The target, a 4Fe-4S dicluster domain-containing protein from a Deltaproteobacteria bacterium, poses a problem of mixed chemistry. Its site sets greasy isoleucines and tryptophans beside charged side chains and loops with exposed backbone. A binder has to cover the nonpolar surface without stranding polar groups that would otherwise bond to water.

Target sequence: MIKPIPSLCTGCRICEIICSLTHESFIAPKQSRIRIRSNWPEEEKINLCVACEPKPCIDACPEVALSWDGYLRISESKCTGCFLCKEACPYGGIQTEKSKGFPFFCDTCLGEFQCVKWCPTKAVLKVE

Starting 72-residue minibinder: QFRVTKKDFDKFTELVKEHMETTGEDPEEVEKKFEEIVKETGNENLKELFEYFKENIQNPKAILDIFKKFKQ

Computed backbone of the complex, before any changes:
């Protein structure tokens, strides 16, 4: 799982670049599963799925489309695109984009942790 | 929305390495040089990516972090 450290983040957006490239085969920050929210000089906000214990996103889904298998998974066939899961996440870990009819979220790049590898200030860390 | 291919991105980072070895750590100098390189490519998707950085990066130190990472 990934731990954000906002106090170290400068808002450079490399994590959005590499996350979208890894998952979509091209750089498109709006397709990134990690999102940075800037209001400088206030601390940056790092929005991603942190593998929280309660997983309120799963409980919020009326179609039971979400499940946990070491990372968050979705059944696209069950999902109706209501995005109640996004509203339920206190970490901003559920992403949406107009071109997709279902939510998307961190899957650790299936163990590759690309945003951790590319972060120049170690503002995102791999944790057990 | 813009879609920068891995090929276009790799080309940009190679140009950064070639043209910015002597650039100091002044954020304004680094940003200006990035802009020059993007303009010389003529690549519309890279231009839009650079505009994304300009619109969303607010802390001047961030441009130095990008530069340091692309140099590696």
């Amino acid at each position: 799982m990934i731990k954000p450290i906002p106090s170290l983040c400068t808002g450079c957006r490399i994590c959005e670049i590499i996350c979208s490239l890894t998952h979509e085969s091209f750089i498109a920050p709006k397709q990134s599963r990690i999102r940075i929210r800037s209001n400088w000089p206030e601390e940056e906000k790092i929005n991603l799925c942190v593998a929280c214990e309660p997983k309120p996103c799963i409980d919020a889904c009326p179609e039971v489309a979400l499940s946990w298998d070491g990372y968050l998974r979705i059944s696209e066939s069950k999902c109706t695109g209501c995005f109640l899961c996004k509203e339920a996440c206190p970490y901003g870990g559920i992403q949406t984009e107009k071109s997709k009819g279902f939510p998307f979220f961190c899957d650790t790049c299936l163990g590759e942790f690309q945003c951790v590898k590319w972060c120049p200030t170690k503002a995102v860390l791999k944790v057990e | 929305q813009f879609r920068v291919t891995k090929k276009d991105f790799d080309k940009f980072t190679e140009l950064v390495k070639e043209h910015m070895e002597t650039t100091g750590e002044d954020p304004e100098e680094v940003e200006k040089k990035f802009e020059e390189i993007v303009k010389e490519t003529g690549n519309e998707n890279l231009k839009e990516l650079f505009e994304y950085f300009k619109e969303n990066i607010q802390n001047p130190k961030a441009i130095l972090d990008i530069f340091k990472k692309f140099k590696q």

All structures and outcomes here are computed, with each substitution judged from a predicted interface rather than a measurement. Each trial is built on and compared with the parent sequence, the best design up to that point.

## Trial 1: Y52W/F53L/K69V

Problem: Does Y52W/F53L/K69V, in the binder's third and fourth helices, render it less effective at binding the target?

Solution: No, it is predicted to be more effective, and this variant becomes the parent sequence. Trp52 lies against the target's Arg13 and Pro29 as the tyrosine did, but gives up a hydrogen bond to Glu16. Leu53 takes over the phenylalanine's contacts with the target's Arg13 and Ile17.

At position 69, lysine touched the target's Ile14 and Trp118 and hydrogen-bonded to the backbone of Lys117. Valine loses that bond but adds Pro120, while the binder's Asp65 gains contact with the target's Cys12. An uncharged side chain plausibly suits this greasy patch, though no substitution can be credited alone.

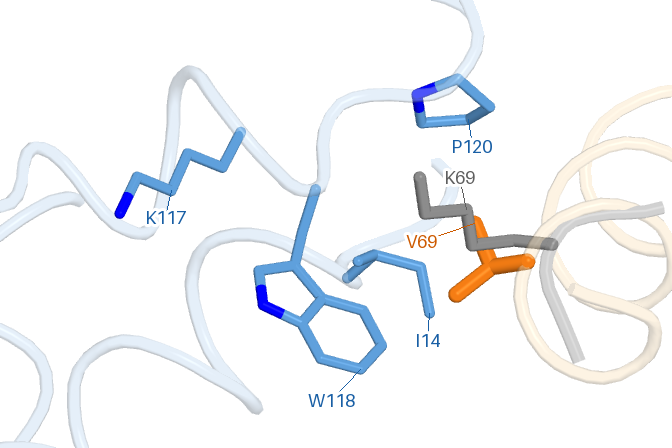
K69V beside the target's Ile14, Lys117, Trp118 and Pro120, with the old side chain gray, the new one orange and target residues blue. The close-ups each come from a single predicted structure, whose polar contacts are dashed; some don't hold up in repeat predictions, and the text doesn't count them.

## Trial 2: T5S/A62M/D65P

Problem: How would you characterise the impact of T5S/A62M/D65P on the bound state?

Solution: The modelled bound state is greatly destabilised, and the parent sequence stays. Ser5, like the threonine, only brushes the target's Phe26. Ala62 sat against the target's Thr10 and Cys12, which the longer methionine merely grazes. Pro65 loses the aspartate's hydrogen bond to Thr10 and its contacts with Cys12 and Pro120.

Despite some new contacts elsewhere, the binder's Leu49 and Leu53 both leave the target's Ile17. Proline lacks the amide hydrogen that a helix normally uses, so it may disturb the fourth helix, but methionine's bulk is also a suspect.

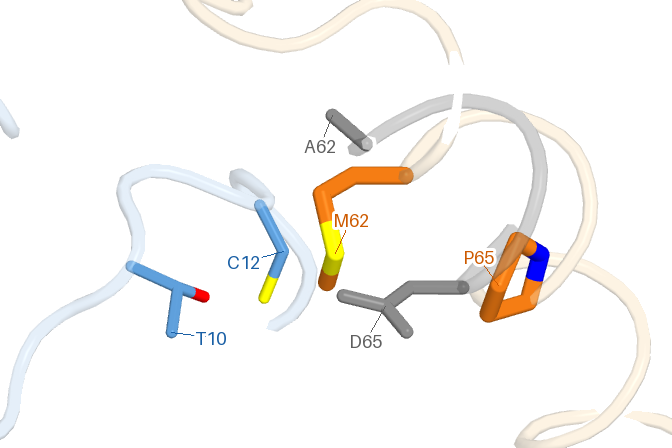
D65P and A62M near the target's Thr10 and Cys12, with the old binder laid onto the new pose.

## Trial 3: R3V/N56Y/N59Y

Problem: In your view, is the R3V/N56Y/N59Y variant a gain or a loss for binding?

Solution: Seemingly a large loss, going by the prediction, so it is dropped. In the parent sequence, Arg3 rests on the target's Phe26, Asn56 makes a hydrogen bond involving backbone with Arg13, and Asn59 touches Thr10 and Trp40. The variant cannot be placed reliably on the target, so its contacts are unknown. Tyrosine rings may be too bulky for spaces that held asparagines.

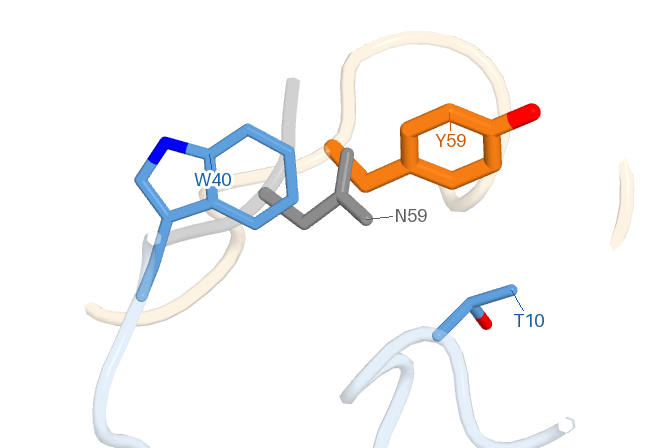
N59Y with the target's Thr10 and Trp40.

## Trial 4: F2Q/L53F/P60G

Problem: Gain, loss or no change from F2Q/L53F/P60G?

Solution: A large predicted loss, and the parent sequence stands. The variant has no trustworthy binding position. It replaces Phe2, which meets the target's Pro29; Leu53, which meets Arg13 and Ile17; and Pro60, which meets Trp40.

The starting design already accommodated Phe53, so that reversion is unlikely to be the whole cause. Losing a nonpolar ring at position 2, or exchanging rigid proline for flexible glycine at the head of the fourth helix, may matter more.

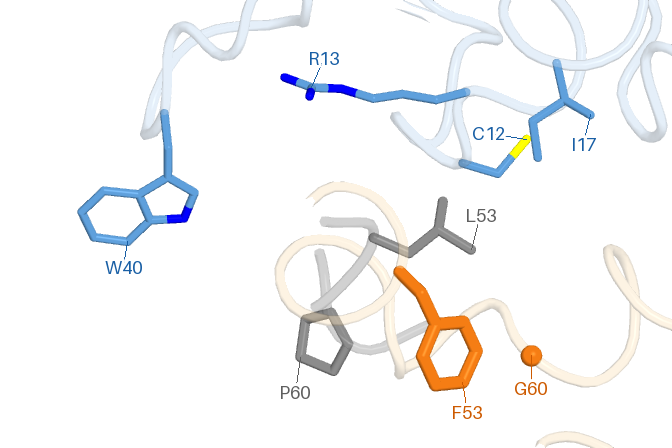
L53F and P60G with the target's Cys12, Arg13, Ile17 and Trp40.

## Trial 5: N56Q

Problem: Is binding impaired by N56Q, at the end of the binder's third helix?

Solution: No, predicted binding is preserved, and with no clear gain Asn56 stays. Glutamine keeps the backbone hydrogen bond with the target's Arg13 and adds further hydrogen bonding and packing with that residue. Extra contacts need not mean a better design: the longer side chain may pay for them by giving up flexibility and bonds to water.

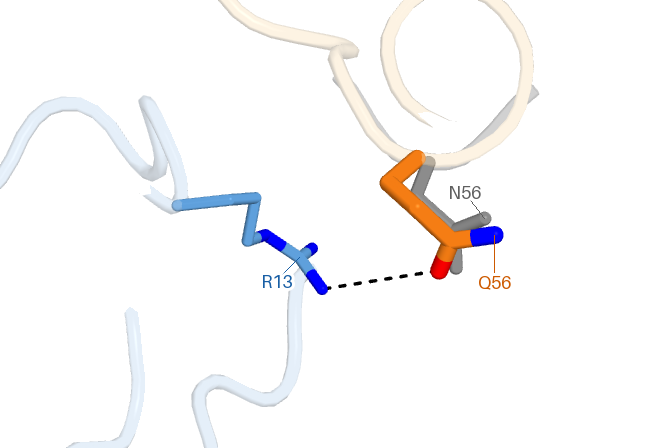
N56Q beside the target's Arg13.

## Trial 6: I66L

Problem: Does I66L, in the fourth helix, make the binder less effective?

Solution: No, it is computed to be more effective, and Leu66 enters the parent sequence. Both isomers nestle against the target's Cys12 and Ile14, so the contacts alone do not explain the gain. Leucine branches farther from the backbone and generally favors a helix more than isoleucine does. It may therefore steady the helix or fit this nonpolar surface more comfortably.

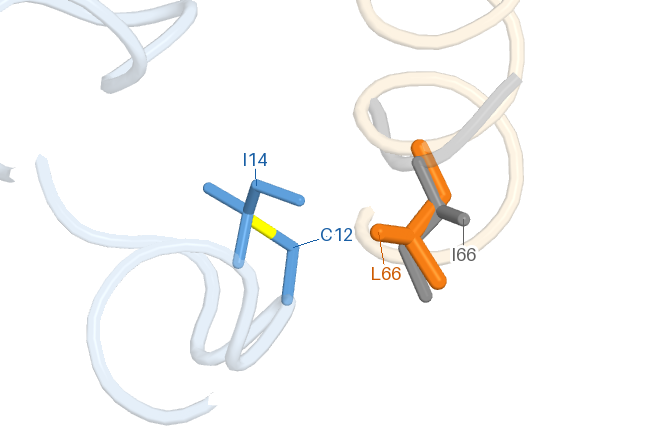
I66L against the target's Cys12 and Ile14.

## Trial 7: K47I

Problem: What does K47I, in the third helix, do to the bound state?

Solution: The bound state is predicted to be destabilised, so Lys47 is kept. Neither residue makes lasting contact with the target, although the binder's Phe9 shifts from the target's Ile17 to Leu21. The effect is presumably indirect, perhaps because a charged, helix-friendly residue supports the binder's fold better here than a greasy, branched one.

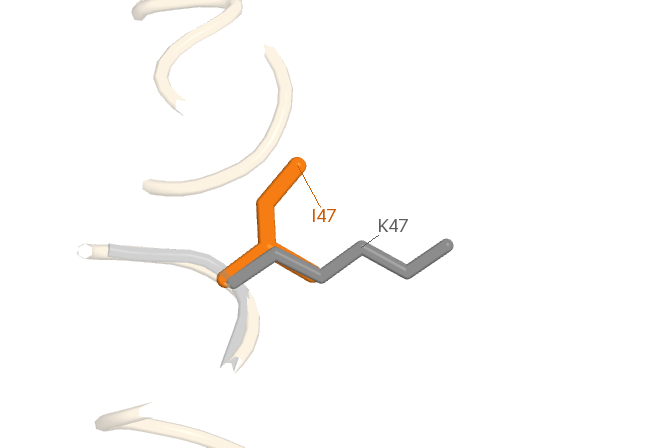
K47I, with no target residue close enough to be drawn.

## Trial 8: T23V

Problem: Would you call T23V, in a binder loop, a gain or a loss for binding?

Solution: Seemingly neither; the prediction is a wash, and Thr23 remains. Valine replaces a hydroxyl with a methyl while keeping nearly the same shape, and neither side chain engages the target. The binder's Trp52 picks up contact with the target's Glu16, to no evident benefit.

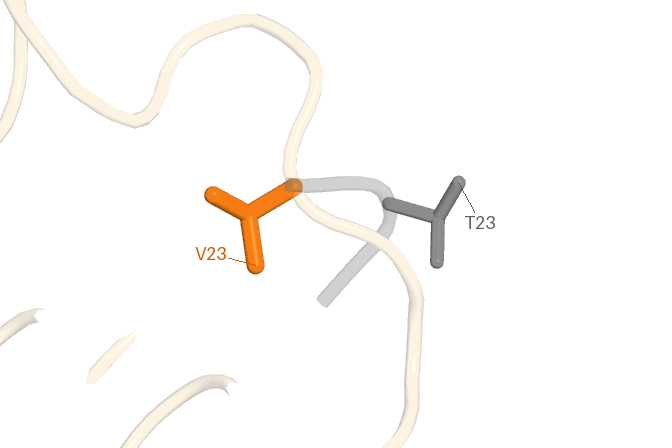
T23V, with the old binder laid onto the new pose and no target residue near enough to be drawn.

## Trial 9: F2Y/T5Y/A62L

Problem: Gain, loss or no change from F2Y/T5Y/A62L?

Solution: A heavy loss in predicted binding, and the variant is discarded. In the parent sequence, Phe2 lies on the target's Pro29, Thr5 skims Leu21 and Ser25, and Ala62 sits against Thr10 and Cys12. Every substitution adds bulk, and no convincing bound arrangement emerges. Crowding is a reasonable guess, but this trial cannot locate it.

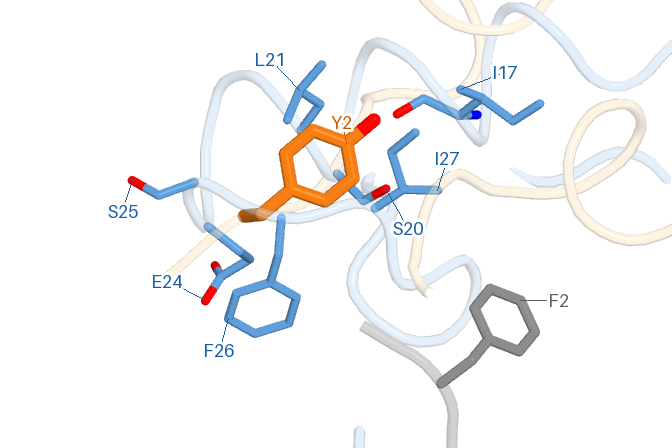
F2Y, with the variant laid onto the earlier design's pose, shown with target residues including Ile17, Leu21, Phe26 and Ile27.

## Trial 10: A62G

Problem: Is binding impaired by A62G, early in the fourth helix?

Solution: No, it is preserved in the model, and the parent sequence keeps alanine. Without the methyl group, position 62 only grazes the target's Thr10 and Cys12. The binder's Asp65 and Leu66 also lose Cys12, and its Leu49 loses Ile17. Since the outcome hardly moves, the methyl appears dispensable.

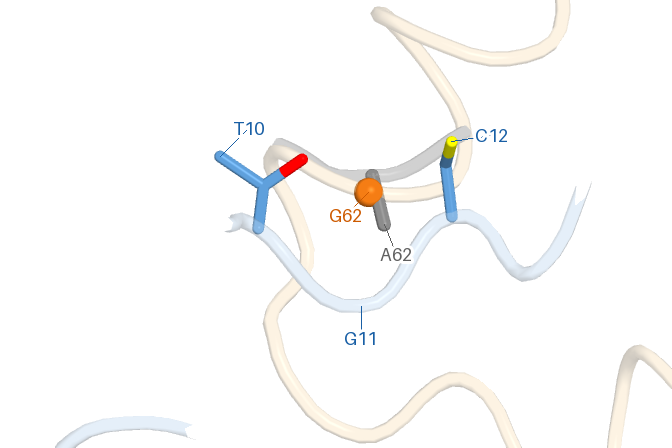
A62G beside the target's Thr10, Gly11 and Cys12.

## Trial 11: T5P/K33F/A62G

Problem: Does T5P/K33F/A62G leave the binder less effective?

Solution: No, it is expected to be about equally effective, and nothing is carried forward. Position 5 stays at the fringe, with proline brushing the target's Ser25 and Phe26 where threonine brushed Leu21 and Ser25. Position 33, in the second helix, stays clear of the target.

Gly62 again makes only faint contact with the target's Thr10 and Cys12, and the binder's Phe9 trades the target's Trp118 for Leu21. Because A62G alone is neutral, the other substitutions seem tolerated too, unless their effects cancel.

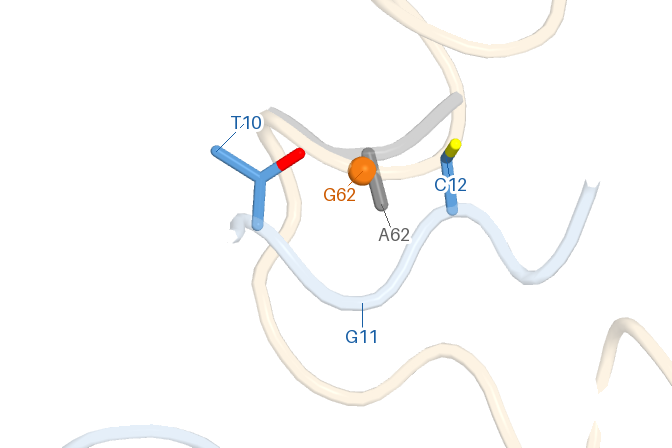
A62G in this variant, with the target's Thr10, Gly11 and Cys12.

## Trial 12: A62P

Problem: How would you describe the effect of A62P on the bound state?

Solution: The computed bound state is severely destabilised, so Ala62 stays. Proline keeps alanine's contacts with the target's Thr10 and Cys12 and adds Gly11, while the binder's Phe9 loses Trp118. That last contact also vanished harmlessly in trial 11, making it a poor explanation. More likely, proline's ring crowds the target loop or strains the binder's helix.

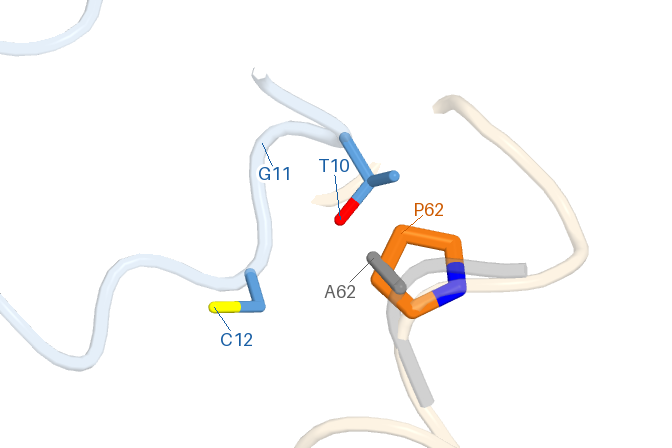
A62P next to the target's Thr10, Gly11 and Cys12.

## Trial 13: A62L

Problem: Is the A62L variant, in your view, a gain or a loss?

Solution: Seemingly a large loss in predicted binding, and it is set aside. Leucine still touches the target's Thr10 and Cys12, but the binder's Phe9 loses Ile17 and Trp118, and its Leu49 loses Ile17.

Leucine is comfortable in helices, so size is the likelier trouble: it may wedge the partners apart. Limited room would fit the tolerance of glycine and the poor showing of the proline and methionine variants. A62L could also account for trial 9 by itself.

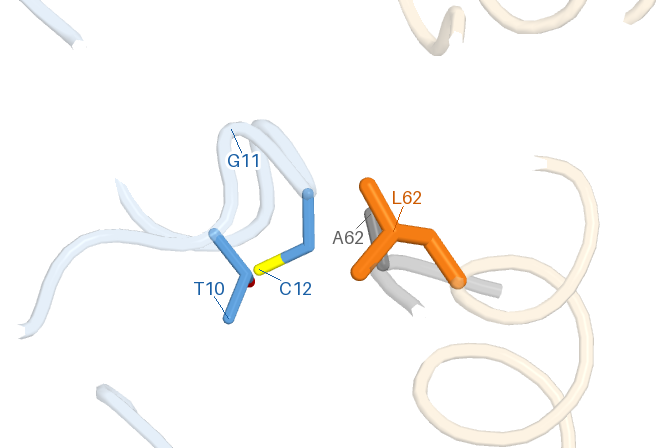
A62L next to the target's Thr10, Gly11 and Cys12.

## Trial 14: I57L/D65E/F70Y

Problem: Gain, loss or no change from I57L/D65E/F70Y?

Solution: A predicted loss, leaving the parent sequence in place. Leu57 keeps the isoleucine's contact with the target's Cys12 and adds Arg13. Glu65 touches the target's Thr10 and Thr121, but lacks the aspartate's hydrogen bond to Thr10 and its contacts with Cys12 and Pro120. Tyr70 leaves the target's Ile14, which phenylalanine touched.

The binder's Leu49 and Leu53 also lose the target's Ile17, and its Lys6 loses Leu21. Glutamate may be too long for the bond, or the tyrosine hydroxyl unwelcome in nonpolar surroundings; the trial does not separate these possibilities.

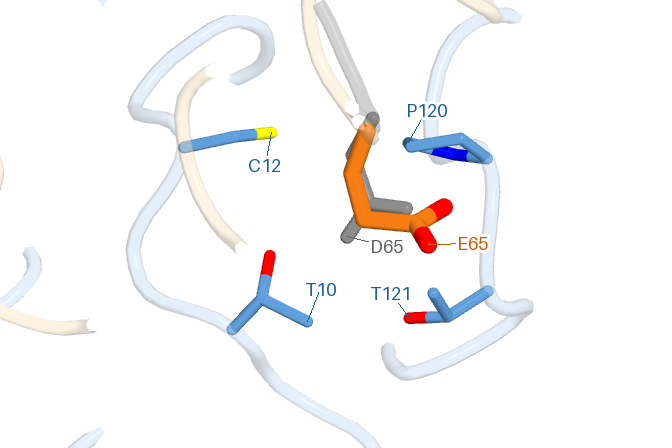
D65E among the target's Thr10, Cys12, Pro120 and Thr121.

## Trial 15: L66V/V69I/F70A

Problem: Is binding impaired by L66V/V69I/F70A, all in the fourth helix?

Solution: Yes, predicted binding is impaired, and the variant is not kept. Val66 still reaches the target's Cys12 but no longer Ile14. Ile69 retains Ile14 while losing Trp118 and Pro120, and Ala70 falls short of Ile14.

New contacts elsewhere, including the binder's Lys68 with the target's Pro120, do not compensate. Together the substitutions seem to thin the nonpolar cover around Ile14, suggesting that size and shape matter as well as greasiness.

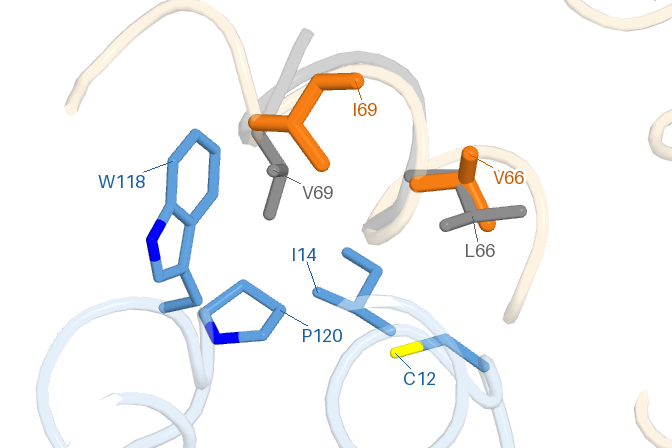
V69I and L66V with the target's Cys12, Ile14, Trp118 and Pro120.

## Trial 16: F2D/A62N/L66E

Problem: Does F2D/A62N/L66E render the binder less effective?

Solution: Yes, it is predicted to be far less effective, and the parent sequence holds. No dependable complex is found. Acidic groups replace Phe2, which touched the target's Pro29, and Leu66, which touched Cys12 and Ile14. Burying charge against such surfaces is usually costly, and asparagine may also overfill the space by the target's Thr10 and Cys12. Any of these could contribute.

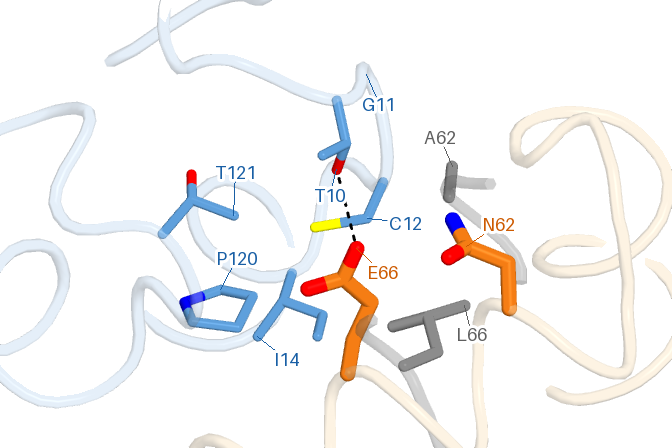
L66E and A62N with target residues including Thr10, Cys12, Ile14 and Pro120.

## What the predictions favor

The best design carries Y52W/F53L/I66L/K69V, from trials 1 and 6. It is predicted to bind far better than the starting design, with a confidently modelled interface.

Final sequence: QFRVTKKDFDKFTELVKEHMETTGEDPEEVEKKFEEIVKETGNENLKELFEWLKENIQNPKAILDLFKVFKQ

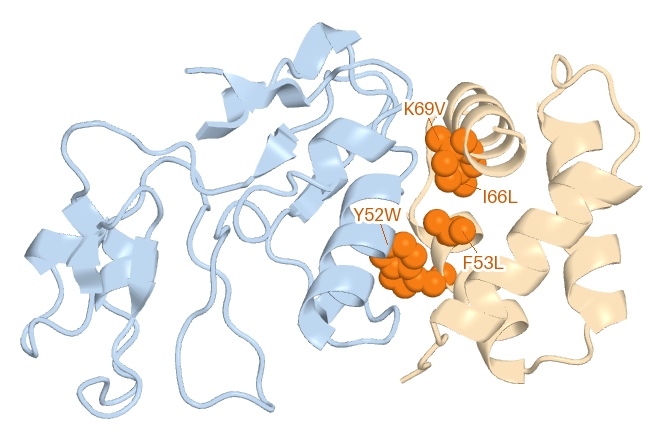
The final complex, with the target pale blue, the binder pale orange and side chains that differ from the start as orange spheres.

The predictions favor close-fitting nonpolar cover. The binder's Leu66, Val69 and Phe70 gather around the target's Ile14, with Val69 also reaching Trp118 and Pro120. Its Phe9, Leu49 and Leu53 cover the target's Ile17, while Phe2 and Trp52 meet Pro29. Of these choices, only leucine over isoleucine at position 66 is shown to help on its own.

Polar links accompany this packing: the binder's Asp65 bonds to the target's Thr10, Asn56 to Arg13, Gln58 to the backbone of Trp40, and Val4 to Ile27 through their backbones. Position 56 accepts either asparagine or glutamine, and position 62 needs to stay small, as alanine or glycine.

The clearest things to avoid are leucine or proline at position 62 and isoleucine in place of Lys47. Combined substitutions also caution against replacing Phe2 or Asp65, putting tyrosines at 56 and 59, and bringing charge or smaller side chains to the residues that cover the target's Ile14.